# Substitutions in a minibinder against a NadR/Ttd14 AAA domain protein

The target is a NadR/Ttd14 AAA domain-containing protein from Chloroflexota.

Target sequence: MTNTPPTIAVVGPCASGKSTLIEKLKKRGYTAKHIAQEHSFVPDLWRKRAEPDVLIYLDVSFEESKQRQNISESPKSLYKNQIERLRHAREHADLFLNTTNLTPGEVFQQVQEYINQLKL

Starting binder sequence: PVPLSPLQRLEIESTKEDIRAYKSFGPNGLKQARKIADEMSEGIADTPAQRRYIYDEFLRVINQ

Here is the predicted structure of the unmutated complex.
Amino acid sequence: MTNTPPTIAVVGPCASGKSTLIEKLKKRGYTAKHIAQEHSFVPDLWRKRAEPDVLIYLDVSFEESKQRQNISESPKSLYKNQIERLRHAREHADLFLNTTNLTPGEVFQQVQEYINQLKL
Amino acid sequence: PVPLSPLQRLEIESTKEDIRAYKSFGPNGLKQARKIADEMSEGIADTPAQRRYIYDEFLRVINQ
Repeated sequence: MTNTPPTIAVVGPCASGKSTLIEKLKKRGYTAKHIAQEHSFVPDLWRKRAEPDVLIYLDVSFEESKQRQNISESPKSLYKNQIERLRHAREHADLFLNTTNLTPGEVFQQVQEYINQLKL
Repeated sequence: PVPLSPLQRLEIESTKEDIRAYKSFGPNGLKQARKIADEMSEGIADTPAQRRYIYDEFLRVINQ
């Protein structure tokens, strides 16, 4: 309804593609914020730091996250901790995307299509 | 001195543990630890002064 673009927050486990998506969104004029929810004891850090119009959750499997970070020795317990810290954000996400089999361009395209449909 | 809330103090110590864990996984782990330091100093802080202080604390762990 306004001429102001929506505030977008992006959350997800390590190597889910958050930073790349945020860079692409900023280039299109969106206010996009990277919220490190996966490392925080505060269950709703994303809400406290951004109060976003749109919350996007980018998911990735443990094995793909490990491969993307090129850290073969990373224990699954670190990944599980991130997933637990993300629980509140996952339950409140406006858009959930599994990025395991998607390129950064494909992720951006799906996000852009979603935002365009919202009639913000 | 830079005042910090009890919750901020807990988040800083937990983040240091994550930094130490990732740092132990070699050069790629260290890269991830630096990213965590940057992201969490911003995520924990309410003010620019807090952000600088917290980031410096994380750098001390990274550089040990």

All structures and binding effects described here are computed, so however believable they seem, none has been measured.

## Round 1: tyrosine in place of Glu39

In the binder's second helix, Glu39 rests against target His34, close to the like charge of target Glu38. Tyrosine here is predicted to be harmless but no improvement, so the starting design remains the current lead.

The ring keeps the His34 contact and adds packing and a hydrogen bond with target His39. These contacts do not explain why nothing is gained.

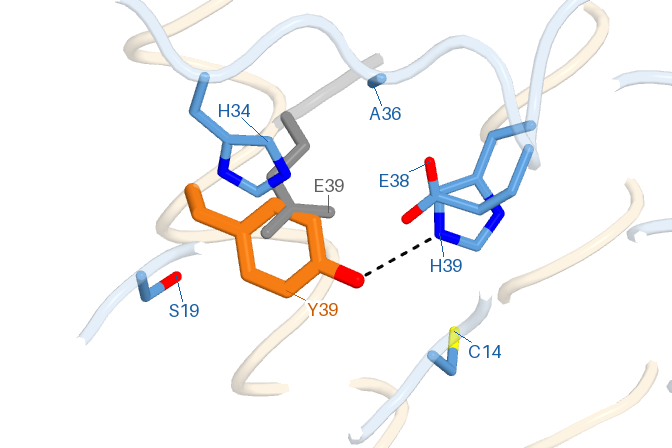
Tyrosine (orange) in place of Glu39 (gray), with target residues in blue, including His34, Glu38 and His39. Dashes in these pictures mark polar contacts in a single prediction; some don't hold up in repeat predictions, and the text doesn't count them.

## Round 2: isoleucine in place of Met40

Next along the binder, Met40 touches target Ala36 and His39. The prediction for isoleucine is neutral, and methionine stays.

The branched side chain reaches the same partners, suggesting that either hydrophobic shape serves. Elsewhere, binder Glu11 trades its hydrogen bond to target Ser40 for a salt bridge with target Arg49.

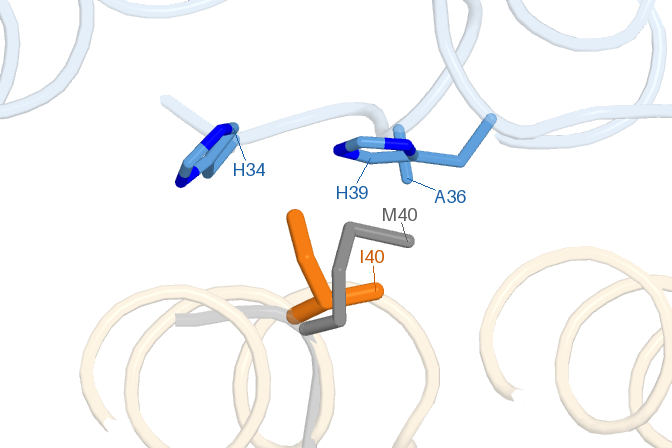
Isoleucine in place of Met40 near target His34, Ala36 and His39, with the old binder overlaid on the new pose.

## Round 3: alanine in place of Leu10

Leu10, in the binder's first helix, lies against target Phe41. Trimming it to alanine is predicted to be helpful, and this variant becomes the current lead.

Alanine still touches Phe41. A smaller group may let the helix settle more comfortably against the ring, though the contacts alone do not show why.

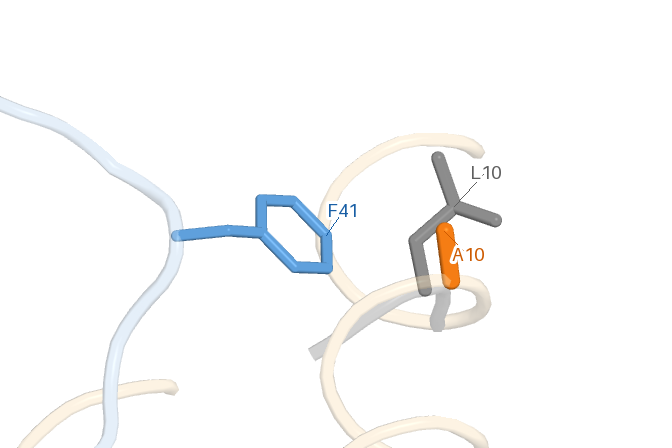
Alanine in place of Leu10, beside target Phe41.

## Round 4: glutamate in place of Ser14

One helical turn further, binder Ser14 also meets target Phe41. Glutamate is predicted to make no real difference and is not kept.

It preserves that contact and forms a salt bridge with target Arg85. The cost of drawing both charges out of water may cancel their attraction.

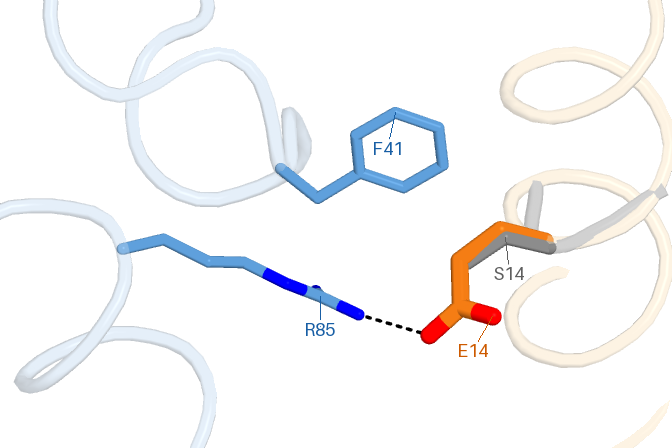
Glutamate in place of Ser14, with target Phe41 and Arg85.

## Round 5: methionine in place of Tyr22

Tyr22, in the binder's first helix, nestles against target Ile71 and Leu78 and hydrogen-bonds to target Gln82. Methionine is predicted to be very harmful, so tyrosine stays.

The variant has no reliably modelled binding position. Methionine is hydrophobic but lacks the flat ring and hydroxyl, which probably suit this partly polar patch.

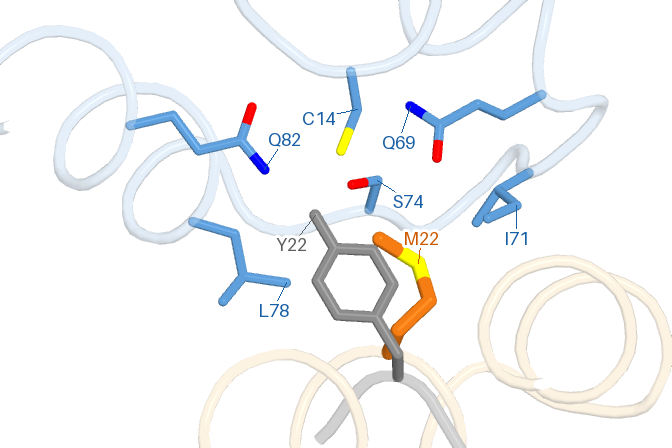
Methionine in place of Tyr22, with target Ile71, Leu78 and Gln82.

## Round 6: glutamine in place of Glu11

From the first helix, binder Glu11 touches target Ser40 and Phe41, hydrogen-bonding to the serine and to the Phe41 backbone. The substitution is predicted to be harmful and is dropped.

Glutamine holds on to Ser40 but loses Phe41. A charged carboxylate may accept hydrogen bonds from this target loop better than a neutral amide does.

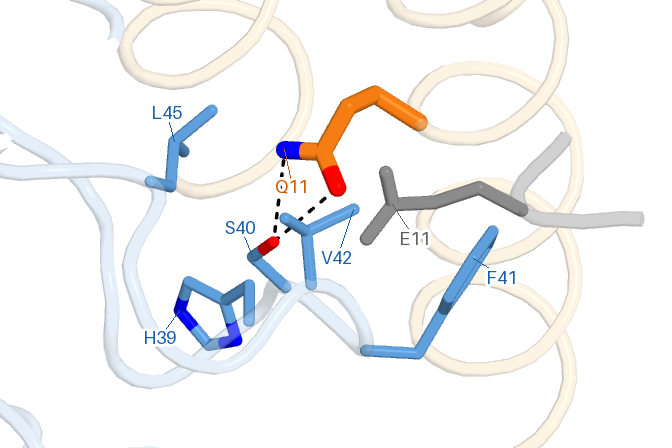
Glutamine in place of Glu11, with target Ser40, Phe41 and Val42.

## Round 7: phenylalanine in place of Gly43

Near the end of the second helix, binder Gly43 makes a backbone hydrogen bond to target Arg49. The predicted effect of phenylalanine is severely harmful, and the current lead stands.

No dependable arrangement of the complex emerges. Plausibly, a bulky aromatic ring cannot fit where the backbone comes so near the target.

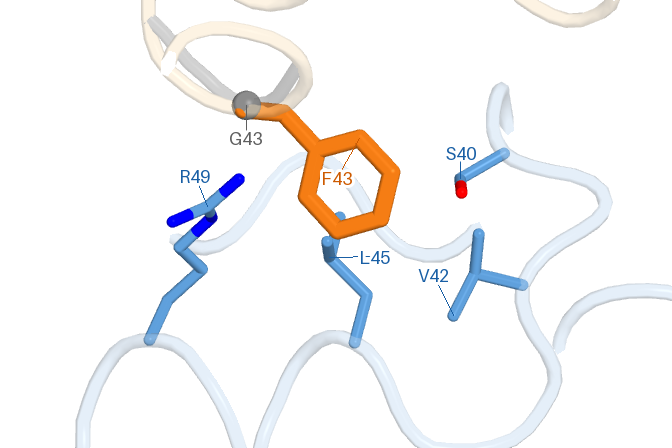
Phenylalanine in place of Gly43, overlaid on the earlier pose, with target Val42, Leu45 and Arg49.

## Round 8: aspartate in place of Gly43

The same binder glycine, with its backbone bond to target Arg49, now becomes aspartate. This is predicted to be helpful, and Asp43 joins Ala10 in the current lead.

Aspartate retains the Arg49 bond, touches target Leu45 and hydrogen-bonds to the backbone of target Ala36. The site apparently has room for a short polar side chain that finds a partner.

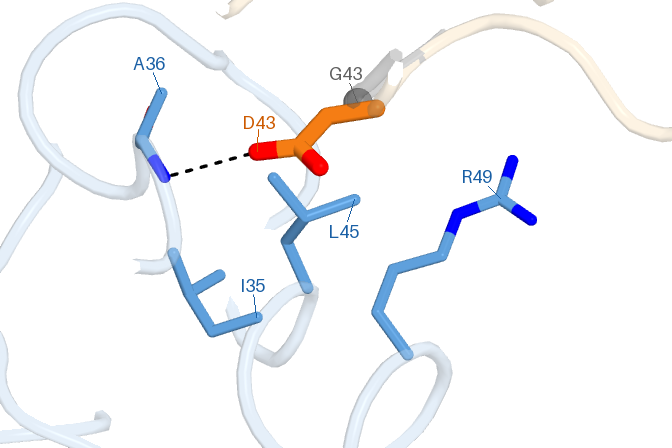
Aspartate in place of Gly43, with target Ala36, Leu45 and Arg49.

## Round 9: leucine in place of Gly29

Early in the second helix, binder Gly29 only grazes target Ile71. Leucine comes out as strongly harmful in the prediction and is discarded.

It presses against Ile71, but the binder shifts, and its Leu7, Ala10 and Glu11 lose contacts with target Phe41. Added bulk here seems to disturb the far end of the interface.

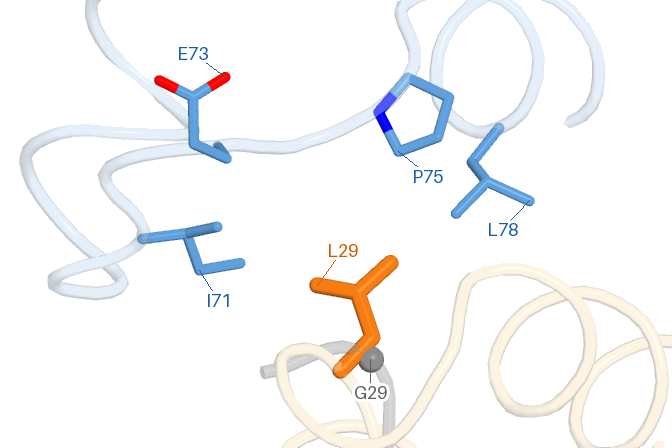
Leucine in place of Gly29 near target Ile71, Glu73 and Leu78, with the old binder overlaid on the new pose.

## Round 10: glutamine in place of Glu11, alongside Asp43

In the current lead, binder Glu11 keeps its bonds to target Ser40 and Phe41 and also touches target Val42. This time glutamine is predicted to be very harmful, and glutamate stays.

The binder can no longer be placed with confidence. The penalty exceeds that in round 6, suggesting that a substitution's cost depends on the surrounding sequence.

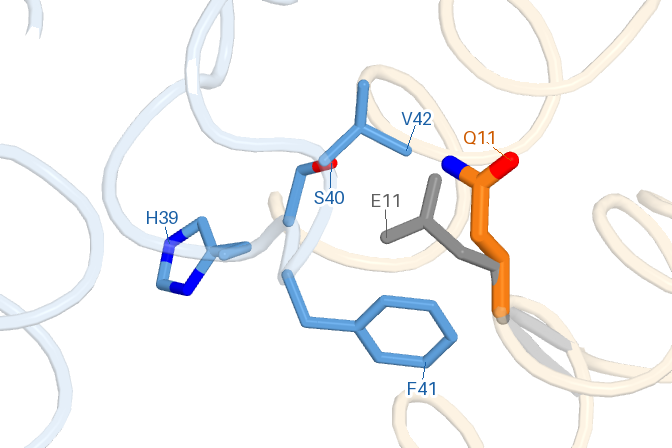
Glutamine in place of Glu11, overlaid on the earlier pose, with target Ser40, Phe41 and Val42.

## Round 11: alanine in place of Glu11

Alanine shortens the same binder side chain, which contacts target Ser40, Phe41 and Val42. A large harmful effect is predicted, leaving the current lead unchanged.

Ala11 merely brushes target His39, while binder Leu7 and Ala10 come away from Phe41. Together with the glutamine results, this suggests that glutamate's reach and charge position the first helix.

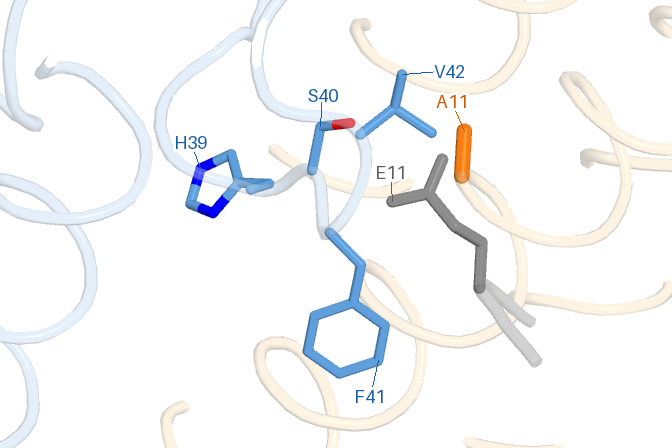
Alanine in place of Glu11, with target His39, Ser40, Phe41 and Val42.

## Round 12: asparagine in place of Gly29

Binder Gly29, in faint contact with target Ile71, now receives a polar side chain. Asparagine is predicted to be highly harmful and is set aside.

No trustworthy bound structure results. Since both polar and hydrophobic replacements fare badly, the likely problem is size, or a backbone shape that favors glycine.

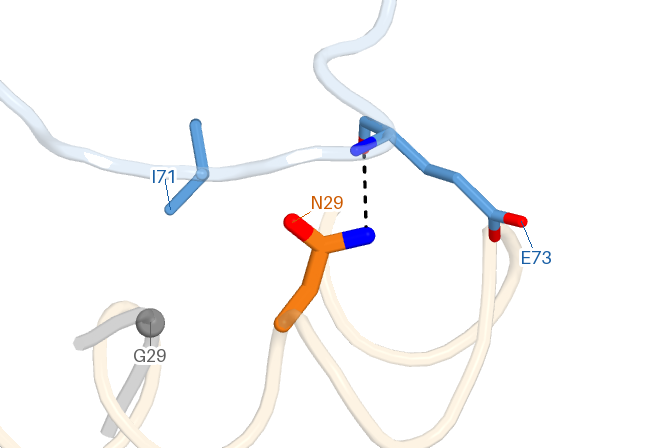
Asparagine in place of Gly29, with target Ile71 and Glu73.

## Round 13: glycine in place of Asp18

Asp18, in the binder's first helix, forms a salt bridge with target Arg85. By prediction, glycine is very harmful, and it is not adopted.

Gly18 scarcely reaches target His39, and binder Leu7 and Ala10 lose target Phe41. Glycine offers no side chain and tends to loosen helices, so the missing charge need not be the cause.

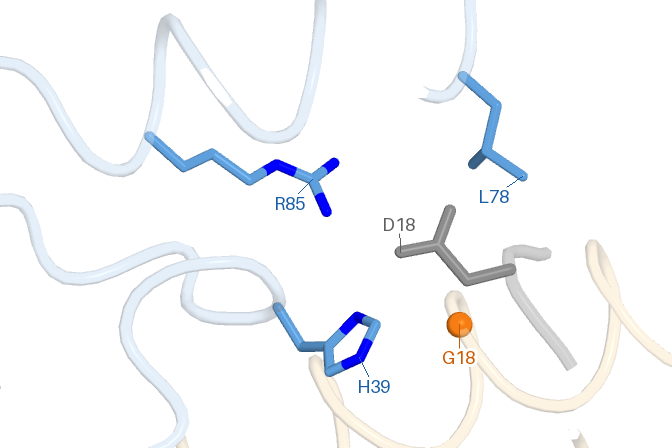
Glycine in place of Asp18, with target His39, Leu78 and Arg85.

## Round 14: glutamine in place of Tyr22

Binder Tyr22 lies on target Ile71 and Leu78 while bonding to target Gln82. Glutamine is predicted to be severely harmful, so tyrosine is retained.

The model yields no convincing complex. Neither methionine's hydrophobicity nor glutamine's polarity suffices, which suggests that the site favors both on a rigid ring.

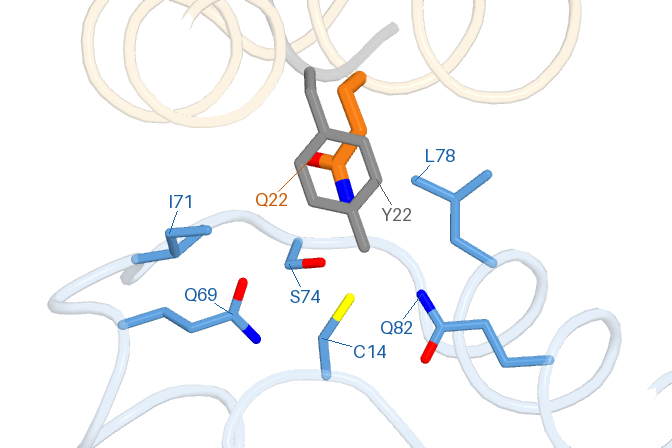
Glutamine in place of Tyr22, with target Ile71, Leu78 and Gln82.

## Round 15: glutamine in place of Asp18

Binder Asp18, the salt-bridge partner of target Arg85, becomes a longer, neutral residue. The substitution is predicted to be helpful and enters the current lead.

Gln18 lies against target His39 and hydrogen-bonds to both its side chain and its backbone. These bonds appear to be worth more than the salt bridge, whereas glycine supplies nothing in exchange.

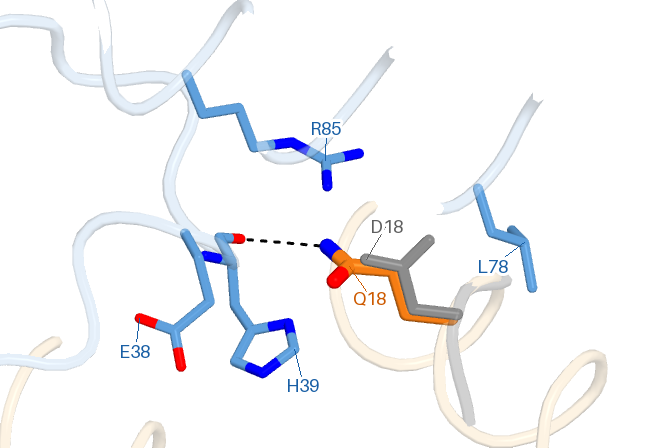
Glutamine in place of Asp18, with target Glu38, His39 and Arg85.

## Round 16: valine in place of Ile44

At the end of the second helix, binder Ile44 makes a backbone hydrogen bond to target Arg49. Valine is predicted to be harmless, without benefit, and isoleucine stays.

The bond persists, probably because it depends little on which of these similar side chains is present.

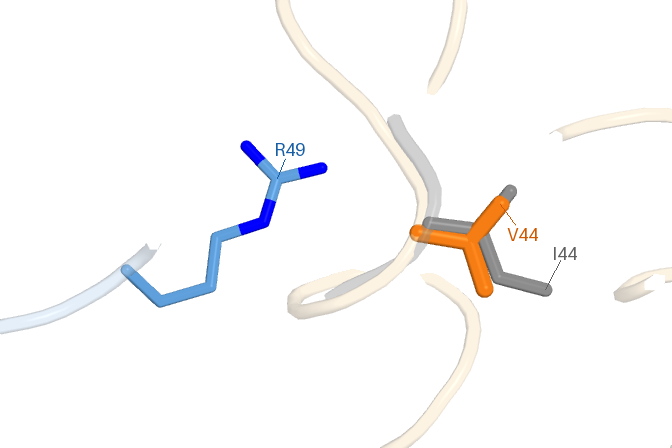
Valine in place of Ile44, beside target Arg49.

## The resulting design

The best design carries alanine in place of Leu10, glutamine in place of Asp18 and aspartate in place of Gly43. It is predicted to be far better than the starting binder, with a confidently modelled interface.

Its sequence: PVPLSPLQRAEIESTKEQIRAYKSFGPNGLKQARKIADEMSEDIADTPAQRRYIYDEFLRVINQ

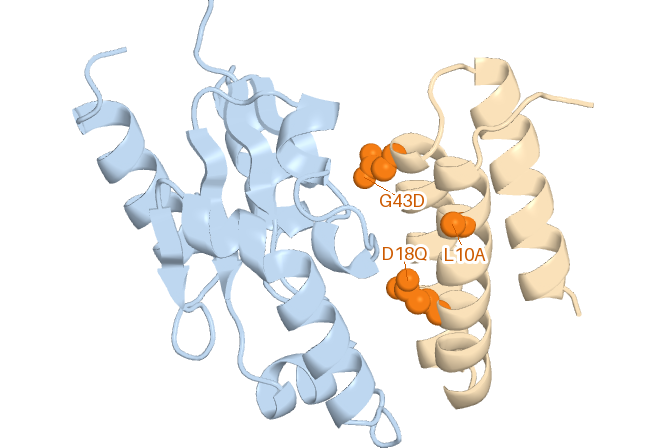
The whole complex, with the target pale blue, the binder pale orange and the substituted side chains as orange spheres.

## What this target wants from a binder

Along the target loop from His39 to Val42, the predictions favor a binder with a small alanine at 10, a hydrogen-bonding glutamate at 11 and a glutamine at 18 that reaches His39. Against target Ile71, Leu78 and Gln82, they favor tyrosine at 22. Binder Phe25 packs nearby, though no substitution tests it.

In the binder's second helix, they favor glycine at 29 and a short, polar aspartate at 43, where the backbone engages target Arg49. Binder positions 40 and 44 tolerate the similar hydrophobic residues tried.

The predictions argue against larger residues at binder position 29, a bulky ring at 43, glycine at 18, and replacing Glu11 or Tyr22. Extra contacts alone, as at binder positions 14 and 39, do not ensure better predicted binding.